The starting design was an 89-residue helical minibinder set against a β-sheet face of ApaG from Acidithiobacillus ferrooxidans. All structures and outcomes here were computed, by predicting each complex and assessing its interface, and none was measured.

Target: MEDQPPTEIQISVETRYLPEQSSPEQEHFAFAYQITMQNNGPQTAQLLSRHWIITDAEGHVQEVKGPGVVGEQPTLQPGQRFRYTSGSVLSTPVGSMHGTFEWVSDTGESFVVPIPAFRLAAATVFH

Starting design: MKKRKVTLKEKIEILKEKLKKYGYSMEEANSGVAVLYLPMMKGKVYTREEAKKKIMEILGVSEKKAKKRAKIYLKAHKEMIEEVKKIEQ

Co-folded model of the target and the binder:
Amino acid sequence: MEDQPPTEIQISVETRYLPEQSSPEQEHFAFAYQITMQNNGPQTAQLLSRHWIITDAEGHVQEVKGPGVVGEQPTLQPGQRFRYTSGSVLSTPVGSMHGTFEWVSDTGESFVVPIPAFRLAAATVFH
Amino acid sequence: MKKRKVTLKEKIEILKEKLKKYGYSMEEANSGVAVLYLPMMKGKVYTREEAKKKIMEILGVSEKKAKKRAKIYLKAHKEMIEEVKKIEQ
């Protein structure tokens, strides 16, 4: 049974550590994260807002909430995708992000797409 | 004369507030810190062209968007430096 919901946005994430932008001696670790959103459902949908929860290795939490992403609220027809990159700075060489995207379909139904947790890690800290 | 040193963390918060006044979201402000401001606080100097190129390289935005963002990021940095001087006097 592999039925998909009528509105399904697939989220994928790629991250990278930015060593030239970072200052480990000042405990500032810079990362880029690239989000790809693809509408795998049968209905056109528009992104309304995003909510990020960013946690460092010491347990400090930063929230980023607001309309759109990078100043845009893309509308995706079935099969379309949108990709963007943003940056984040942690006080530790590792941490994580997770969150949600809020959408509205062309039928007027709003829905929330979770973004599974992903790691931010300096190049020398991973398995 | 009261002498007080503004910390790096405080400078970052000043920059974020200035970018917020220019209409940038917190996500966009955080991107500015990650892409340009940390190197600048270590002494890197960017021309507008260099900042534009770095923004395009890391954030992958169009040249038009990167040019506008570079201008605003560098302006906010100058304003932060001026505010820090007032605080530290």

The binder's second helix made most of the contacts. Its Glu27 formed a salt bridge with target Arg50 and hydrogen bonds with target Tyr33, Trp52, Tyr84 and Ser86. Binder Ser31, Val33 and Ala34 lay along the target strand from Gly87 to Val89, with further support from the other helices.

## Step 1: Asn30Tyr and Ile58Trp

Asn30, on helix 2, grazed target Gln62, Val64 and Gly87, while Ile58, on helix 3, rested against target Leu18 and Gln21. The pair ranked far worse, and the binder could not be placed reliably. Two large aromatics may have crowded the interface, though neither was tested alone.

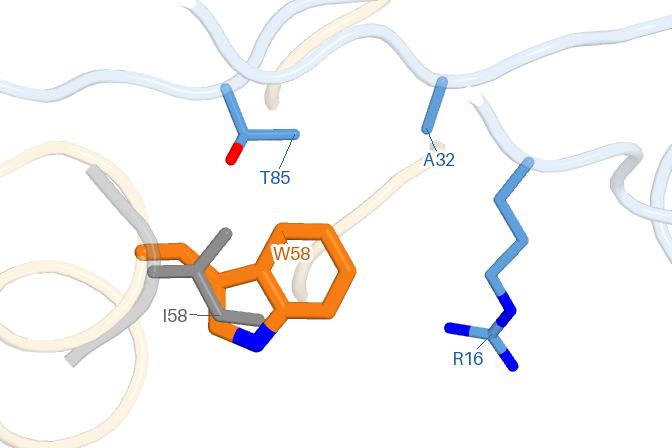
Ile58Trp near target Arg16, Ala32 and Thr85, with the old binder overlaid on the new pose (old side chain gray, new orange, target blue). Dashes in these pictures mark polar contacts in a single prediction; the text goes by what most predictions agree on, which may be fewer bonds.

## Step 2: Ala34Gln and Lys42Tyr

On helix 2, Ala34 sat against target Gly87, and Lys42 touched target Ser23 and paired with Glu25. Computed binding fell sharply, leaving no trustworthy pose. Glutamine may be too long to sit so near the strand, and tyrosine cannot form a salt bridge.

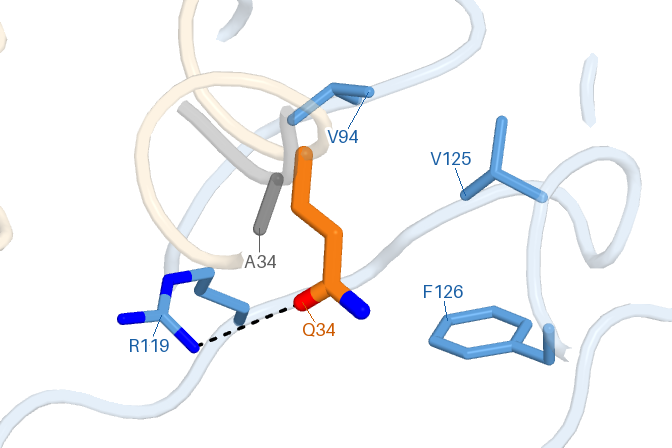
Ala34Gln with target Val94, Arg119, Val125 and Phe126, the old binder overlaid on the new pose.

## Step 3: Leu38His and Lys65Tyr

Leu38, on helix 2, contacted target His28 and Val89, and Lys65, on helix 4, paired with target Glu72. The result was a large predicted loss. His38 reached target Ser23, Gln26 and His28, but Tyr65 found no lasting partner. The missing salt bridge is a plausible cause, although the histidine may have contributed.

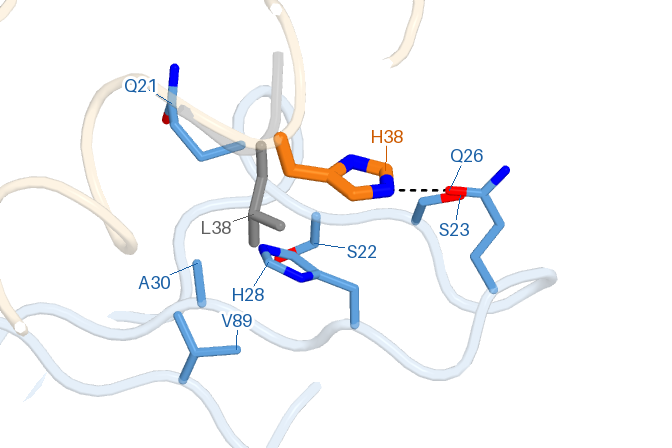
Leu38His among target Gln21, Ser23, Gln26, His28 and Val89.

## Step 4: Asn30Met

Asn30, only loosely engaged with target Gln62, Val64 and Gly87, was replaced alone, and the design ranked worse. Met30 settled against target Ile54, Val64 and Ser88, but binder Glu27 lost its packing against Arg50 and its hydrogen bond to Ser86. Binder Lys54 also lost its salt bridge to target Glu20. Fitting the methionine there may have shifted the binder.

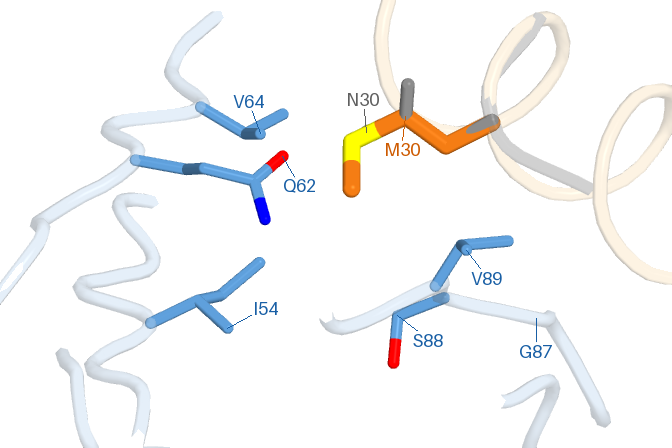
Asn30Met beside target Ile54, Val64 and Ser88.

## Step 5: Glu28Phe and Leu38Val

Glu28, on helix 2, leaned on target Val70, and Leu38 on target His28 and Val89. Together these substitutions were expected to hurt. Phe28 made no consistent contact and the shorter Val38 kept only His28, so reduced packing at either site could be responsible.

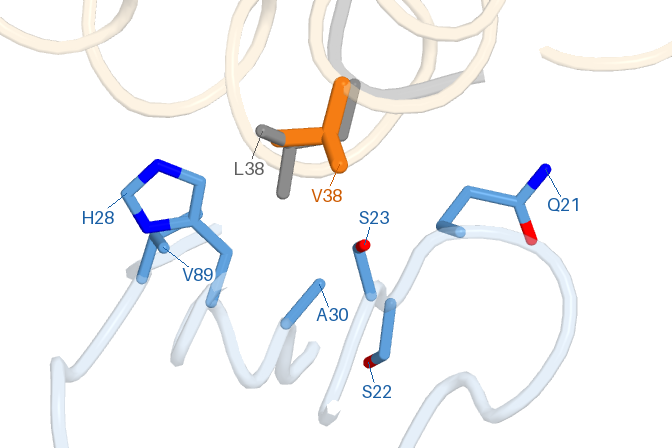
Leu38Val near target His28, Ala30 and Val89.

## Step 6: Glu27Trp and Ala34Ser

Glu27 held the polar network around target Arg50, and Ala34 lay over target Gly87. This variant ranked far worse and had no dependable pose. Tryptophan can supply neither the carboxylate's charge nor its hydrogen-bond acceptors, making it the likelier culprit, though Ser34 was not tested separately.

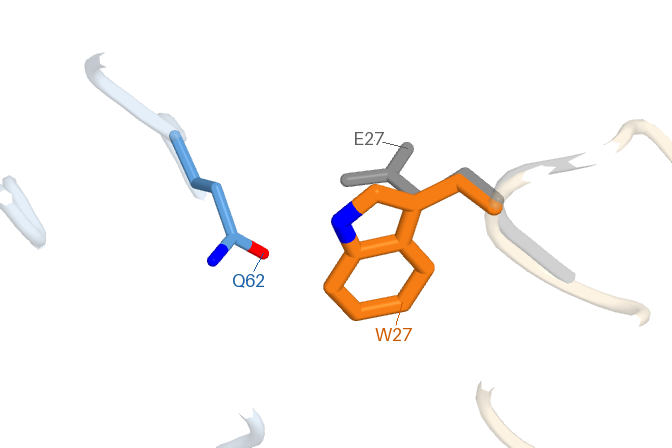
Glu27Trp with target Gln62, the old binder overlaid on the new pose.

## Step 7: Lys65Arg

Lys65 formed the salt bridge to target Glu72. With arginine, computed binding was essentially unchanged. Arg65 kept the bridge and added a hydrogen bond to the backbone of target Val70, while some contacts slipped elsewhere. Either positive side chain seemed adequate.

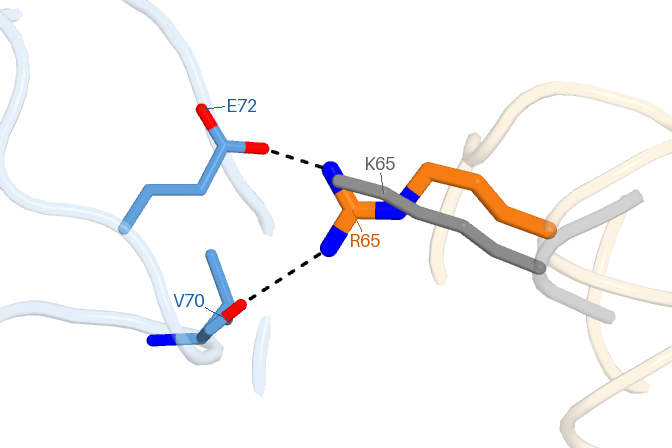
Lys65Arg beside target Val70 and Glu72.

## Step 8: Ala34Val and Lys75Glu

Ala34 touched target Gly87, whereas Lys75, on helix 4, had no regular target partner. The ranking hardly moved. Val34 contacted target Ala30, Gly87 and Ser88, and its backbone hydrogen-bonded to Gln21. A little extra bulk apparently fitted, without net benefit to the pair.

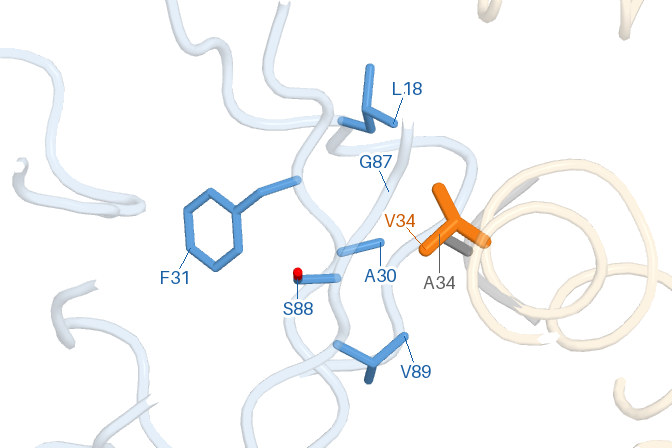
Ala34Val among target Ala30, Gly87 and Ser88.

## Step 9: Ser25Asp and Ala34Ile

Ser25, in the loop before helix 2, hydrogen-bonded to target Arg50, and Ala34 faced target Gly87. A large predicted loss followed. Asp25 formed a salt bridge with Arg50, and Ile34 spread across target Gln21, Ala30 and Gly87 to Val89. However, binder Ser31 lost its hydrogen bond to the Gly87 backbone, and binder Ile58 and Leu59 lost some packing. Isoleucine may have wedged the surfaces apart.

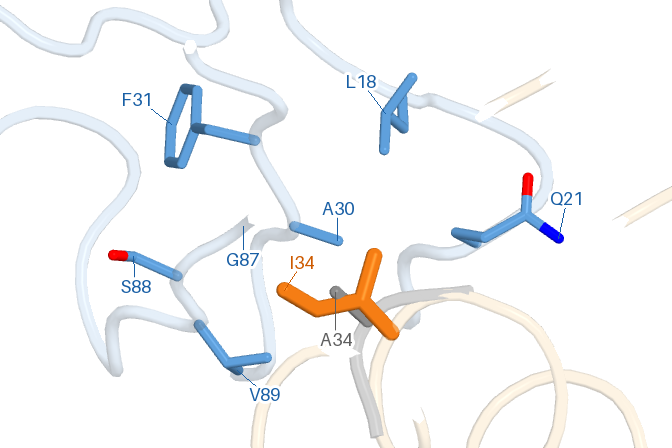
Ala34Ile among target Gln21, Ala30, Gly87, Ser88 and Val89.

## Step 10: Met26Val and Pro39Asn

On helix 2, Met26 rested on target Val64 and Pro39 on target Gln21. Computed binding dropped steeply, and the binder's placement became uncertain. Valine's shorter reach or a change in helix shape without proline could be responsible, but there were no reliable contacts to judge by.

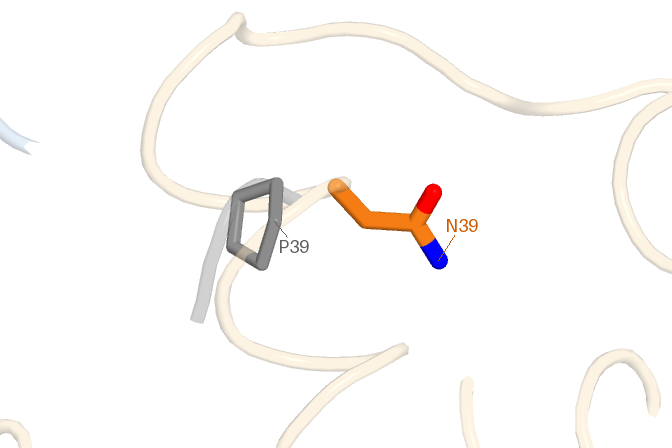
Pro39Asn with the old binder overlaid on the new pose and no target residue near enough to draw.

## Step 11: Leu38Phe

Leu38 lay against target His28 and Val89. Phenylalanine ranked about the same, so the starting design remained the current lead. The ring met target Ser23, Gln26 and His28, apparently trading one set of contacts for a comparable one.

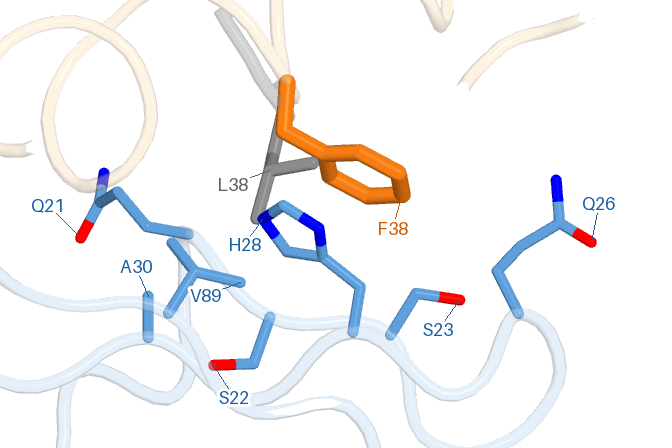
Leu38Phe near target Ser23, Gln26, His28 and Val89.

## Step 12: Met26Leu and Lys54Thr

Met26 contacted target Val64, and Lys54, on helix 3, paired with target Glu20. This combination ranked better and became the current lead. Leu26 stayed on Val64, Thr54 merely brushed target Gln21, and binder Ala34 gained contact with target Ser88. The less flexible leucine may suit that hydrophobic spot, although the two effects cannot be separated.

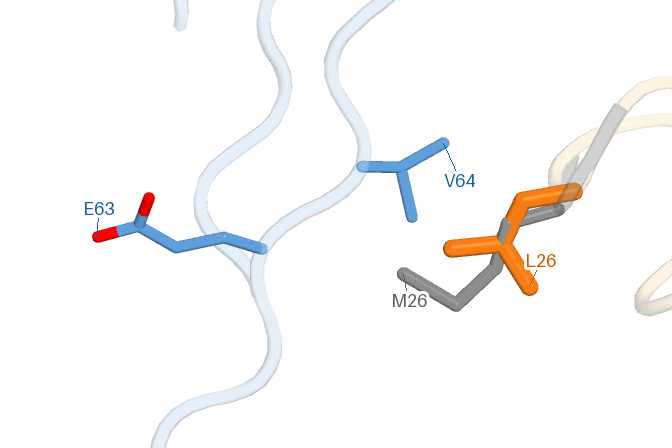
Met26Leu beside target Glu63 and Val64.

## Step 13: Ser25Asp

In the current lead, Ser25 only skimmed target Arg50. Aspartate brought a predicted gain and was carried forward. It formed a salt bridge with Arg50 alongside that of binder Glu27, which probably outweighed the contacts lost elsewhere. This points to Ile34 as the problem in step 9, though the backgrounds differed.

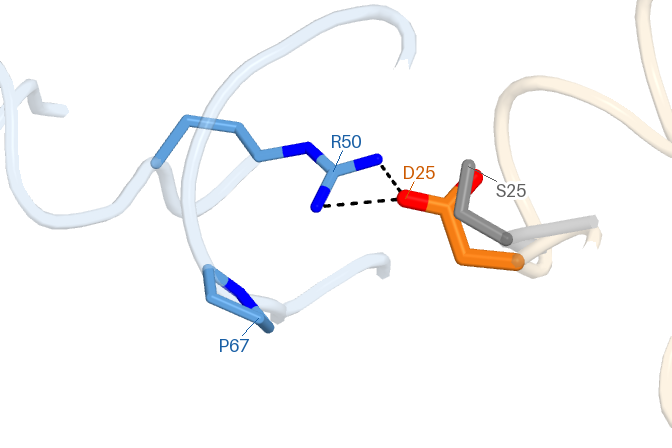
Ser25Asp beside target Arg50 and Pro67.

## Step 14: Leu59His

Leu59, on helix 3, covered target Thr85 and Ser86. Histidine made little predicted difference and was not kept. It only grazed Thr85, but a new backbone-to-backbone hydrogen bond between binder Ser31 and target Gly87 may have helped compensate.

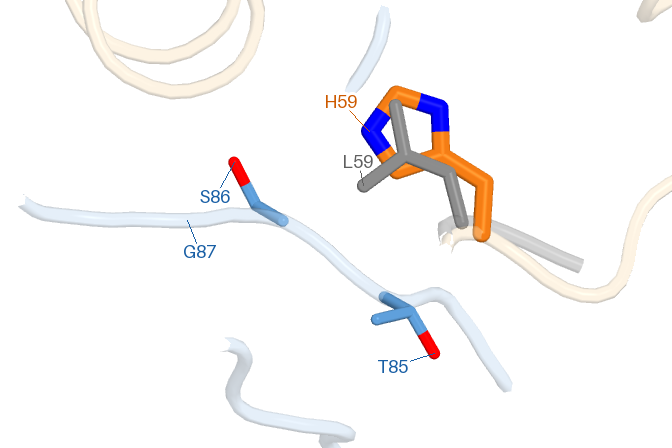
Leu59His near target Thr85, Ser86 and Gly87.

## Step 15: Leu38Asn

Leu38 still touched target His28 and Val89. Computed binding held roughly level, and leucine stayed. Asn38 gave up both contacts and scarcely reached target Glu20, while binder Ser31, Ala34 and Pro39 gained contacts. Leucine's packing therefore looked dispensable in this background.

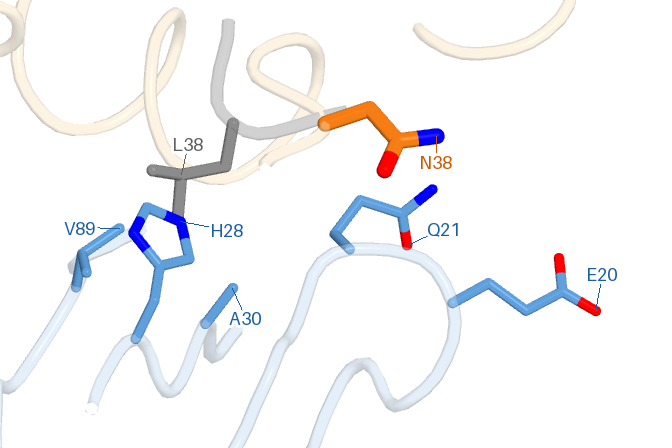
Leu38Asn near target Glu20, His28 and Val89.

## Step 16: Asn30Met and Thr54Lys

Asn30 lightly touched target Gln62, Val64 and Gly87, as Thr54 did target Gln21. The pair ranked slightly better and was kept. Met30 now rested on target Val89, while the restored Lys54 brushed target Glu20 and Gln21 without a salt bridge. Methionine's different placement might explain the contrast with step 4, but the small gain could also have come from lysine.

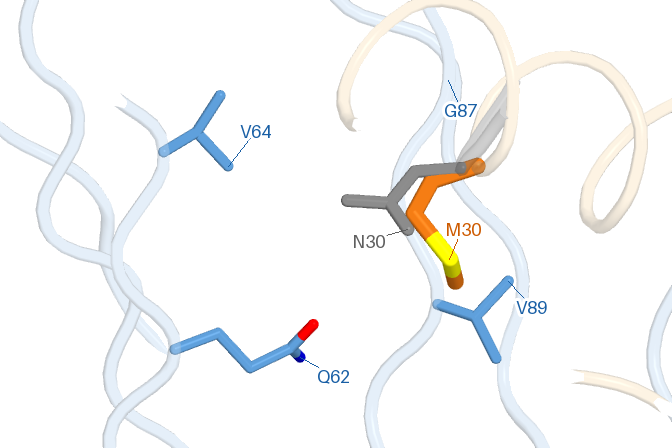
Asn30Met among target Gln62, Val64, Gly87 and Val89.

## The best design and what ApaG favors

The step 16 design was the best overall. With Ser25Asp, Met26Leu and Asn30Met as its net changes, it ranked far better than the start and had a confidently predicted interface.

Final design: MKKRKVTLKEKIEILKEKLKKYGYDLEEAMSGVAVLYLPMMKGKVYTREEAKKKIMEILGVSEKKAKKRAKIYLKAHKEMIEEVKKIEQ

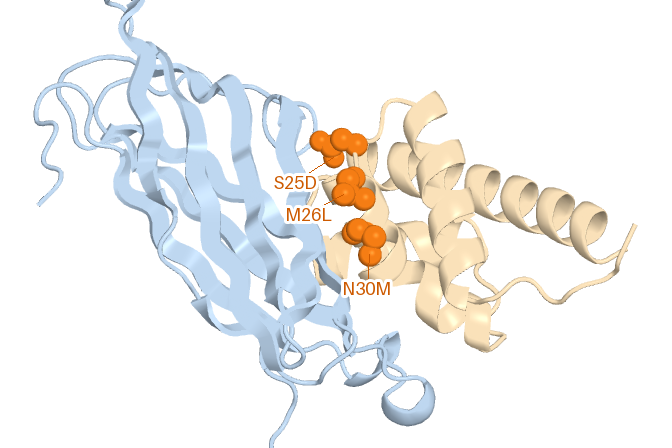
The final complex, with the target pale blue, the binder pale orange and side chains that differ from the start as orange spheres.

The predictions favor acidic binder residues around target Arg50, with Glu27 in the hydrogen-bond network and Asp25 beside it. Asp25 was the only substitution predicted to help on its own. They also favor a hydrophobic residue such as Leu26 on target Val64, and a close fit along target Gly87 to Val89 through binder Ser31, Val33 and a small residue, alanine or valine, at position 34. Lysine or arginine at binder position 65 suits target Glu72.

Binder position 38 tolerated phenylalanine or asparagine, and position 59 histidine, while the case for Met30 was mixed. The predictions argue against replacing Glu27 with an aromatic or putting anything larger than valine at position 34, and for caution with aromatics at 30 and 58 or removal of Pro39. All of those warnings rest on paired substitutions.